Researcher: The target is antibiotic biosynthesis monooxygenase from Flavobacteriaceae.

Target sequence: MGLSNCETNKENELLDRISKLENEGQLVVQIAELVIDPNKLEAYTVLLQEGIKASVEIEPGVLSLYAMADKEQPNKITVVEIYAGMAAYESHITSPHFLKYKNGTLAMVESLVLTRTIPIIFAAKSN

Starting binder: MSEELVRRVVEILKRKGSEDVVDEVLEIMKNMSAEEQLELLQAVVAAGYGPGDEEEERRAFQLARKLDRGEALTDEEIRELARIFQ

Predicted starting complex, target first:
């Protein structure tokens, strides 16, 4: 019986916070879809990783940033973004580490589409 | 790129809502090489100025990529960029 999930406070803290903010309608959940110049993809990926690591480490309101590349066209990148609220999002996009990413990648991006979403569910295995 | 020139452009952009801002940016940028224009654009973004919406951001990417290829912006493209960064 696999019922032991989410029984410890430490393993559930992020999901509990996300669920509370979601129930209160406060989360900002956004999907970024980027097409990156294939000749600059390696350099772009380094800057993206640095920006995401800094954001999650420094900003308590950046709850999750997951970046992934299309398996067949790896220059097509999707980032799933979860922020604690609009204030957190606004603080993030004006932060020094975000601006470093933004200015460093400006000439590498062929397109960017941002979609604000209404979350249906956030679930993760607790152990 | 001189810190004085970047500072000057940032001070011009702080006066947003003025039609003179676009012309002042044009006068500064029209005499720059593509490389200098890109460096200025990157410095302005690093200072926190940039597109206000998705459509402007797409256009800013196109202009930055043109500069990266070594093609200086036309006068109208500089005006577009100045309007984007207001």
């Amino acid at each position: 019986m696999g019922l032991s999930n989410c029984e410890t406070n430490k393993e559930n803290e992020l999901l509990d916070r996300i669920s509370k903010l979601e129930n209160e309608g406060q989360l900002v959940v956004q999907i970024a879809e980027l097409v990156i110049d294939p000749n600059k993809l390696e350099a772009y990926t380094v800057l993206l990783q640095e920006g995401i690591k800094a954001s999650v480490e420094i900003e308590p309101g950046v709850l999750s940033l997951y970046a992934m590349a299309d398996k067949e066209q790896p220059n097509k990148i999707t980032v799933v973004e979860i922020y604690a609220g609009m204030a957190a999002y606004e603080s993030h996009i004006t932060s020094p580490h975000f601006l470093k990413y933004k200015n460093g990648t400006l000439a590498m991006v062929e397109s960017l589409v941002l979609t604000r979403t209404i979350p249906i569910i956030f679930a993760a295995k607790s152990n | 790129m001189s810190e004085e020139l970047v500072r000057r452009v940032v001070e011009i952009l702080k006066r947003k809502g003025s039609e003179d801002v676009v012309d002042e940016v044009l006068e500064i940028m029209k005499n720059m090489s593509a490389e200098e224009q890109l460096e200025l654009l990157q410095a302005v973004v690093a200072a926190g100025y940039g597109p206000g919406d998705e459509e402007e951001e797409r256009r800013a990417f196109q202009l930055a990529r043109k500069l990266d290829r070594g093609e200086a912006l036309t006068d109208e493209e500089i005006r577009e960029l100045a309007r984007i960064f207001q």

Modeller: All structures and binding changes here are computed predictions, not observations.

Researcher: The binder's Q42, in helix 3, grazes the target's N103. Is the Q42K mutant predicted to bind worse than the start?

Modeller: No, better, and it becomes the working design. Lysine rests more fully against N103, perhaps thanks to its longer reach.

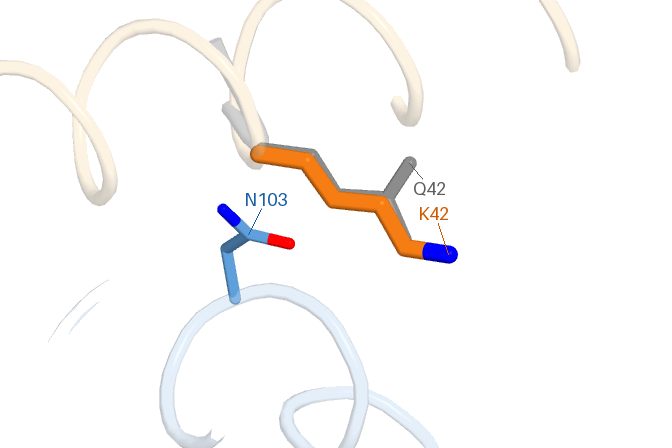
Q42K beside N103, with the old side chain gray, the new one orange and target residues blue. Here and below, any dashes link polar atoms that lie close in one sampled model; the discussion ignores those that don't recur across predictions.

Researcher: In helix 4, E54 brushes the target's L112, V113 and L114, while R65 touches A107 and forms salt bridges with D37 and E110. How do E54D and R65K compare with the working design?

Modeller: They probably underperform it by far, with no reliable placement on the target. Both keep their charge, so reach or shape may matter.

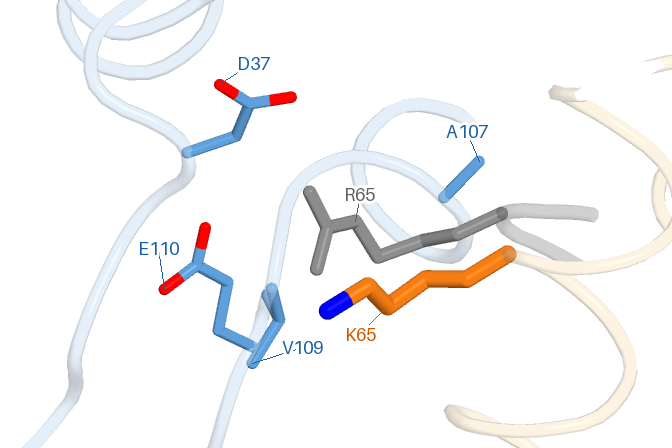
R65K near the target's D37, A107 and E110.

Researcher: K42 meets the target's N103, and helix 4's F61 lies against its L106, V109 and L112. Would K42M with F61Y strengthen predicted binding?

Modeller: No, it would weaken. Those contacts persist, and Y61 and R65 add hydrogen bonds to the target's K102 and A107 backbone, respectively. The contacts don't explain the loss.

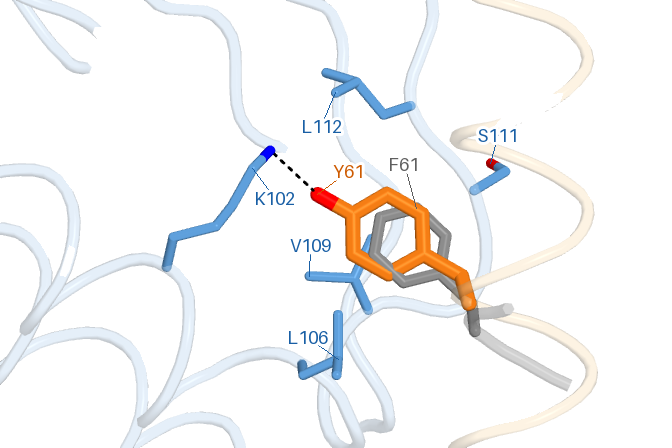
F61Y among the target's K102, L106, V109 and L112.

Researcher: D53, in a binder loop, has no lasting target contact. Does D53S make the modelled binder stickier?

Modeller: No, about equally sticky, so D53 stays. Serine makes no lasting contact either, though F61 picks up the target's S111.

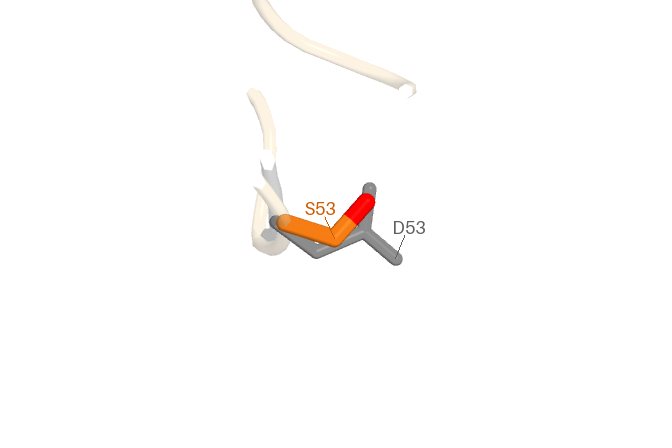
D53S, with no target residue close enough to draw.

Researcher: Loop residue G48 skims the target's L99, and helix 4's A64 sits against its L106 and A107. Is the mutant with G48V and A64K predicted to bind worse?

Modeller: Yes, far worse, with no dependable docking. Lysine may crowd a snug spot, or valine may strain the loop.

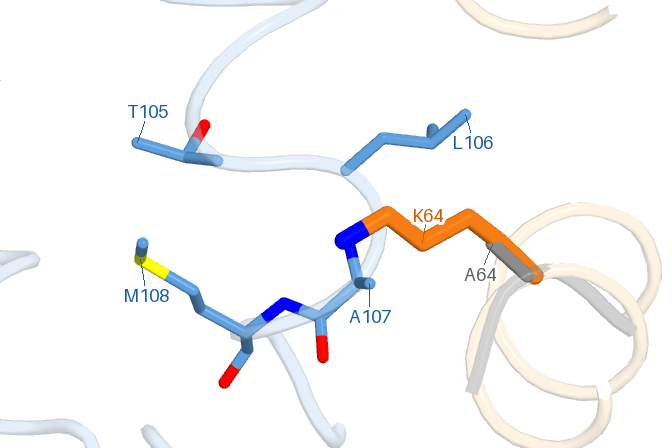
A64K overlaid on the earlier pose, near the target's L106 and A107.

Researcher: E54 brushes the target's L112 to L114, and helix 4's E57 forms a salt bridge with its K102. How do E54Q and E57Y fare?

Modeller: They probably fall far below the working design, and the placement is uncertain. Tyrosine cannot pair charges with K102, a plausible cause, though E54Q may contribute.

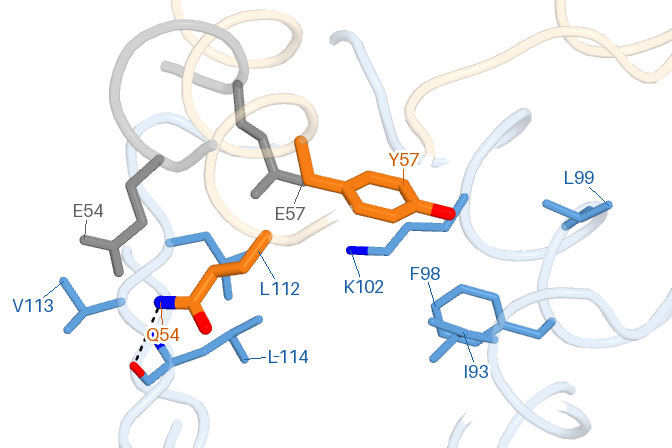
E57Y and E54Q near the target's K102, L112, V113 and L114.

Researcher: Would E54F and R65Y, replacing that light contact and the bridges to the target's D37 and E110, strengthen predicted binding?

Modeller: No, it would weaken sharply, leaving no trustworthy pose. Those target acids presumably miss their positive partner.

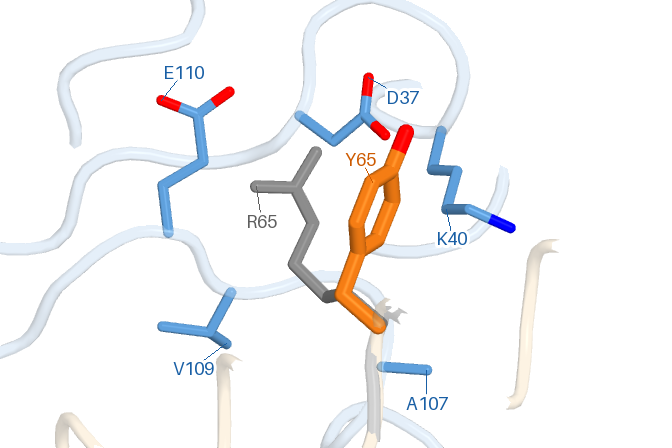
R65Y overlaid on the earlier pose, near the target's D37 and E110.

Researcher: Helix 3's A46 touches the target's N103, and A64 its L106 and A107. Do A46P and A64F make the modelled binder stickier?

Modeller: No, far less sticky, with no settled fit. Proline can disrupt a helix, and phenylalanine may not fit where alanine does.

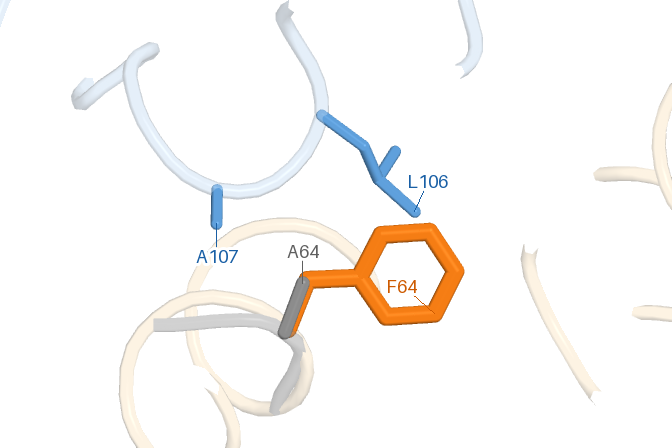
A64F overlaid on the earlier pose, beside the target's L106 and A107.

Researcher: In helix 3, L41 rests on the target's L106, and K42 on its N103. Is the mutant with L41T and K42R predicted to bind worse?

Modeller: Yes, worse. Arginine still meets N103, but threonine only grazes L106. Threonine's polarity or arginine's bulkier tip could be responsible.

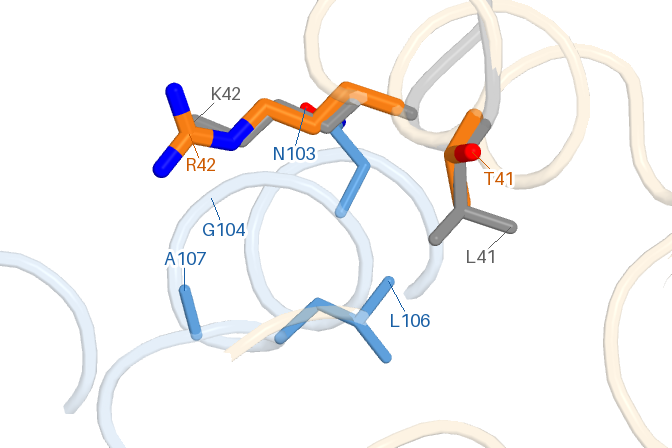
K42R and L41T near the target's N103 and L106.

Researcher: How does L41V alone, at that same L106 contact, compare?

Modeller: It probably matches the working design, which keeps L41. Valine also only grazes L106, so close packing here seems dispensable. Meanwhile, R65 trades its bridge to the target's E110 for a hydrogen bond to the A107 backbone.

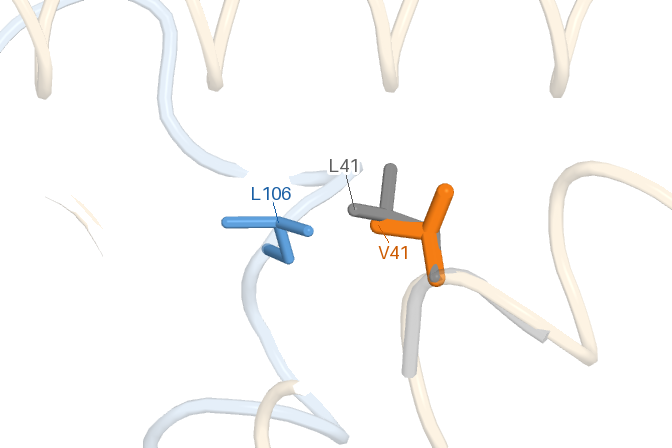
L41V beside the target's L106.

Researcher: A46 touches the target's N103, while helix 4's D68 touches its A107 and forms a salt bridge with K40. Would A46M with D68E strengthen predicted binding?

Modeller: No, it would drop steeply, with no credible docking. The charge is preserved, so extra length at either position may be the trouble.

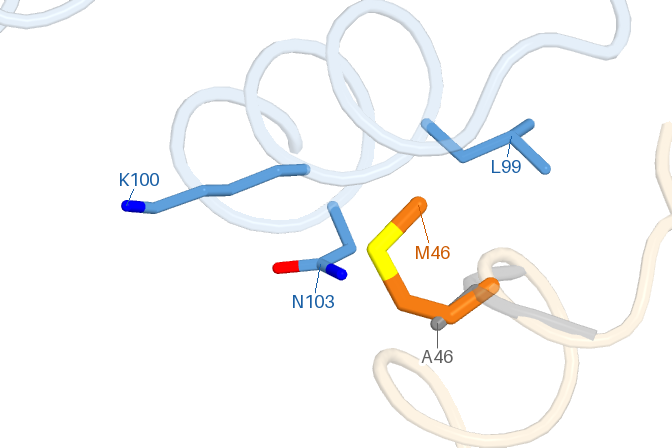
A46M overlaid on the earlier pose, near the target's L99, K100 and N103.

Researcher: Back at the residues facing the target's V113 and its D37 and E110, do E54F and R65N make the modelled binder stickier?

Modeller: No, much less sticky, and the pose is unresolved. Short, neutral asparagine cannot replace arginine's salt bridges, although R65 never changes without E54, so the blame is uncertain.

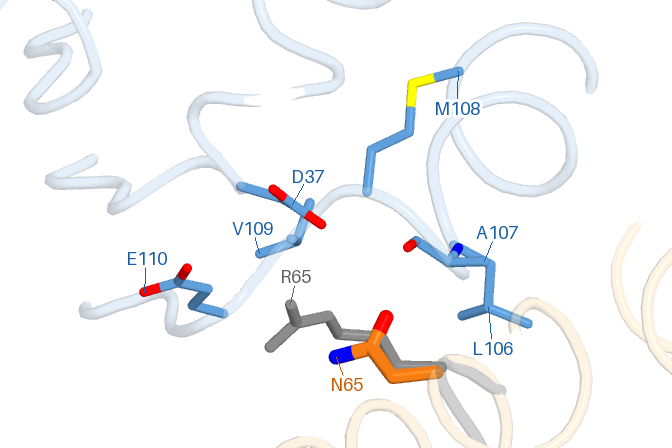
R65N overlaid on the earlier pose, near the target's D37 and E110.

Researcher: K42 and A46 both touch the target's N103. Is the mutant with K42A and A46W predicted to bind worse?

Modeller: Yes, far worse, with no convincing placement. Tryptophan may collide with the target's helix, while alanine gives up lysine's reach.

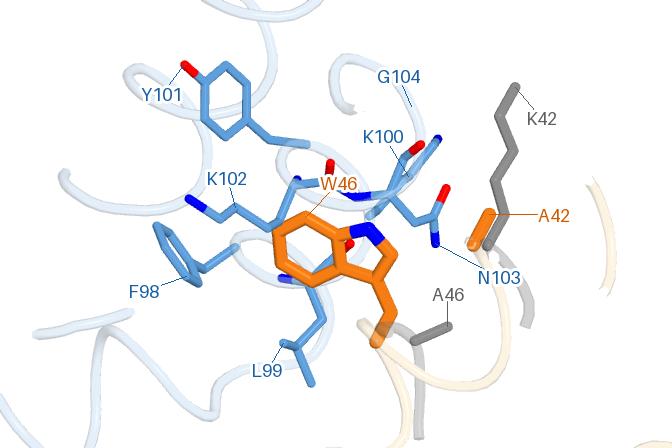
A46W and K42A overlaid on the earlier pose, along the target's F98 to G104.

Researcher: E54 brushes the target's L112 to L114, and F61 covers its L106, V109 and L112. How do E54K and F61Y compare?

Modeller: They probably underperform the working design. Yet K54 hydrogen-bonds to the target's L114 backbone, Y61 to K102 and R65 to the A107 backbone. Both F61Y mutants lose ground, hinting that a hydroxyl suits this greasy patch poorly, but neither isolates it.

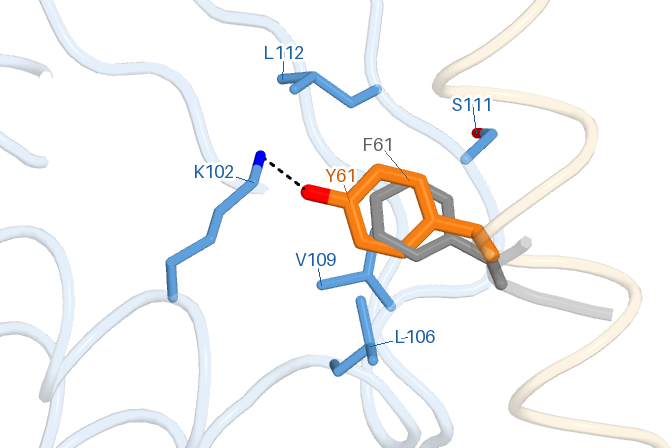
F61Y near the target's K102, L106, V109 and L112.

Researcher: Helix 1's V10 has no lasting target contact, and A46 touches the target's N103. Would V10L with A46G strengthen predicted binding?

Modeller: Yes, it would, and both join the working design. L10 stays off the interface, while G46 lightly touches the target's L99 and N103. Glycine may ease a tight approach, though leucine could help within the binder.

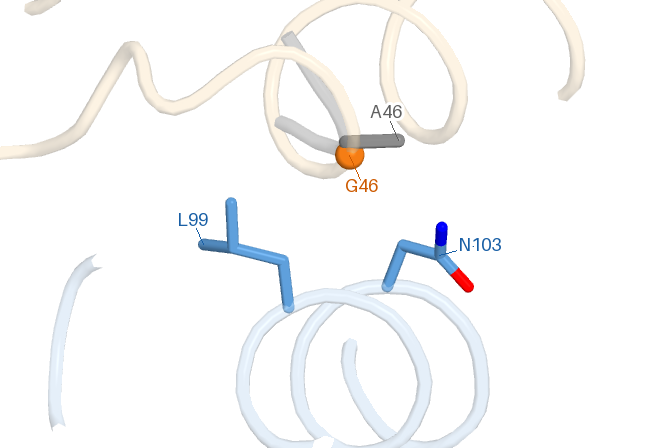
A46G beside the target's L99 and N103.

Researcher: Neither M1, at the binder's tip, nor L67, in helix 4, holds a target contact. Do M1L and L67A make the modelled binder stickier?

Modeller: Yes, stickier, and both are carried forward. Neither new residue engages the target, but V45 replaces L41 against its L106, and F61 gains S111. Any effect seems indirect, perhaps a subtle repacking.

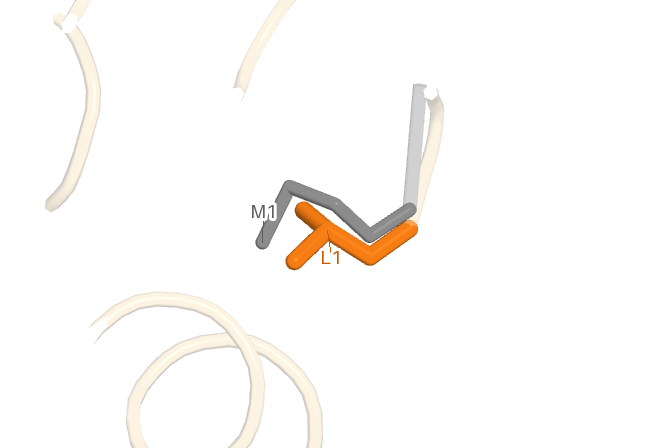
M1L, with no target residue close enough to draw.

Researcher: Helix 3's A47 skims the target's L99, and D68 pairs with its K40 and touches A107. Is the mutant with A47I and D68F predicted to bind worse?

Modeller: Yes, far worse, with no reliable pose. Phenylalanine cannot form the salt bridge, and both mutations add bulk that may not fit.

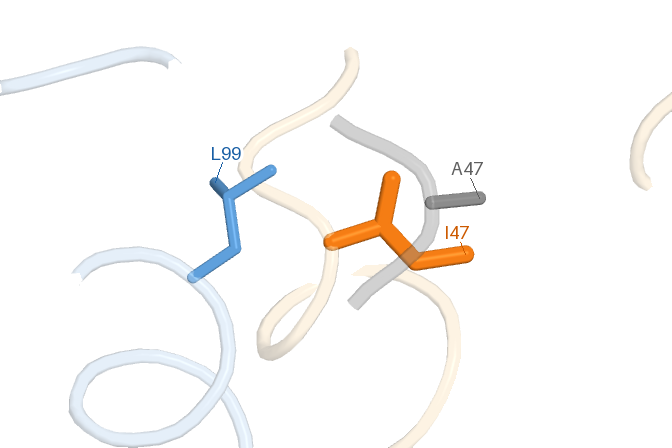
A47I overlaid on the earlier pose, beside the target's L99.

Researcher: E57 forms the salt bridge with the target's K102. How does E57P compare?

Modeller: It probably underperforms the working design by a wide margin. Proline only brushes the target's L112, and D53's new hydrogen bond to Y89 and salt bridge with R116 don't compensate. Losing the K102 bridge and distorting helix 4 are both plausible causes.

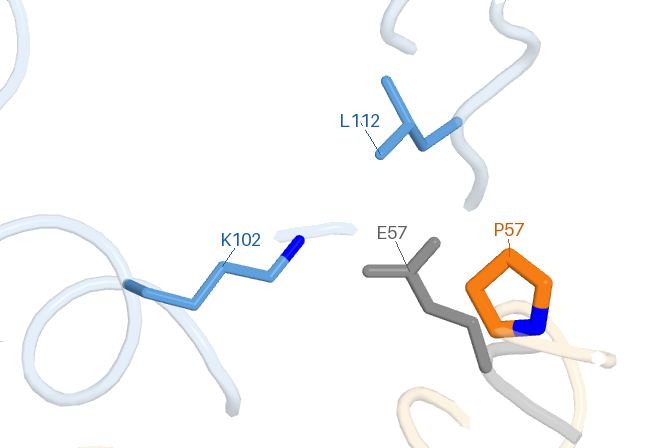
E57P near the target's K102 and L112.

Researcher: Helix 3's A43 has no lasting target contact, and E54 grazes the target's L112 and V113. Would A43L with E54D strengthen predicted binding?

Modeller: No, it would weaken greatly. Neither new residue holds a contact, the binder shifts, and A64 loses the target's A107. Aspartate may be too short, or leucine may disturb the binder's own packing.

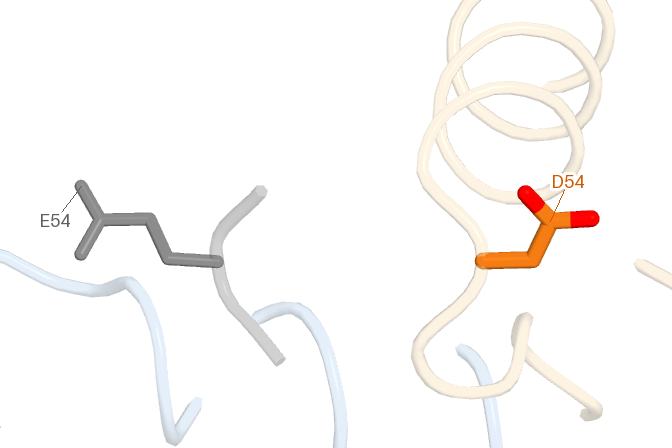
E54D, with the old binder overlaid on the new pose and no target residue close enough to draw.

Researcher: Which design is best overall?

Modeller: The one carrying M1L, V10L, Q42K, A46G and L67A. It is predicted to bind far better than the start, with a confidently modelled interface.

Final sequence: LSEELVRRVLEILKRKGSEDVVDEVLEIMKNMSAEEQLELLKAVVGAGYGPGDEEEERRAFQLARKADRGEALTDEEIRELARIFQ

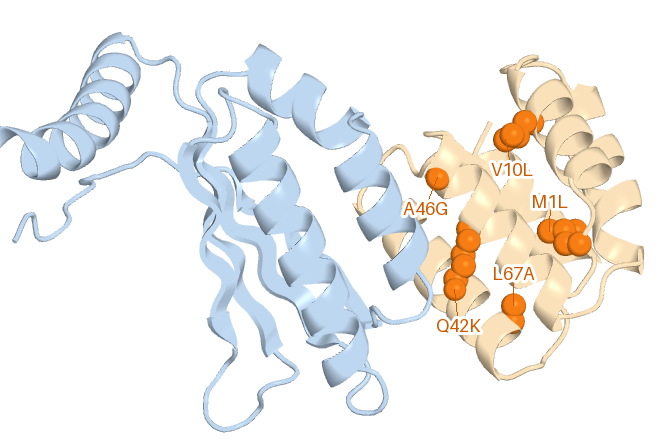
The final complex, target pale blue and binder pale orange, with side chains that differ from the start as orange spheres.

Researcher: What does this target want from a binder?

Modeller: The predictions favor a hydrophobic center ringed by charge pairs, supplied by helices 3 and 4. The binder's F61 covers the target's L106, V109, S111 and L112, V45 lies against K102, N103 and L106, and little A64 fits against L106 and A107. Around them, acidic E57 and D68 pair with the target's K102 and K40, and R65 with its D37 and E110. Facing the target's N103, lysine is favored at binder position 42 and a very small residue at 46.

The predictions argue against bulk at binder positions 46 and 64, proline in the contacting helices, tyrosine at 61, and replacing E54 or the salt-bridging residues, even with the same charge. Most of those warnings rest on paired mutations, so individual blame is uncertain. Positions 41 and 53 each tolerate a smaller residue, and extra hydrogen bonds are no guarantee of better predicted binding.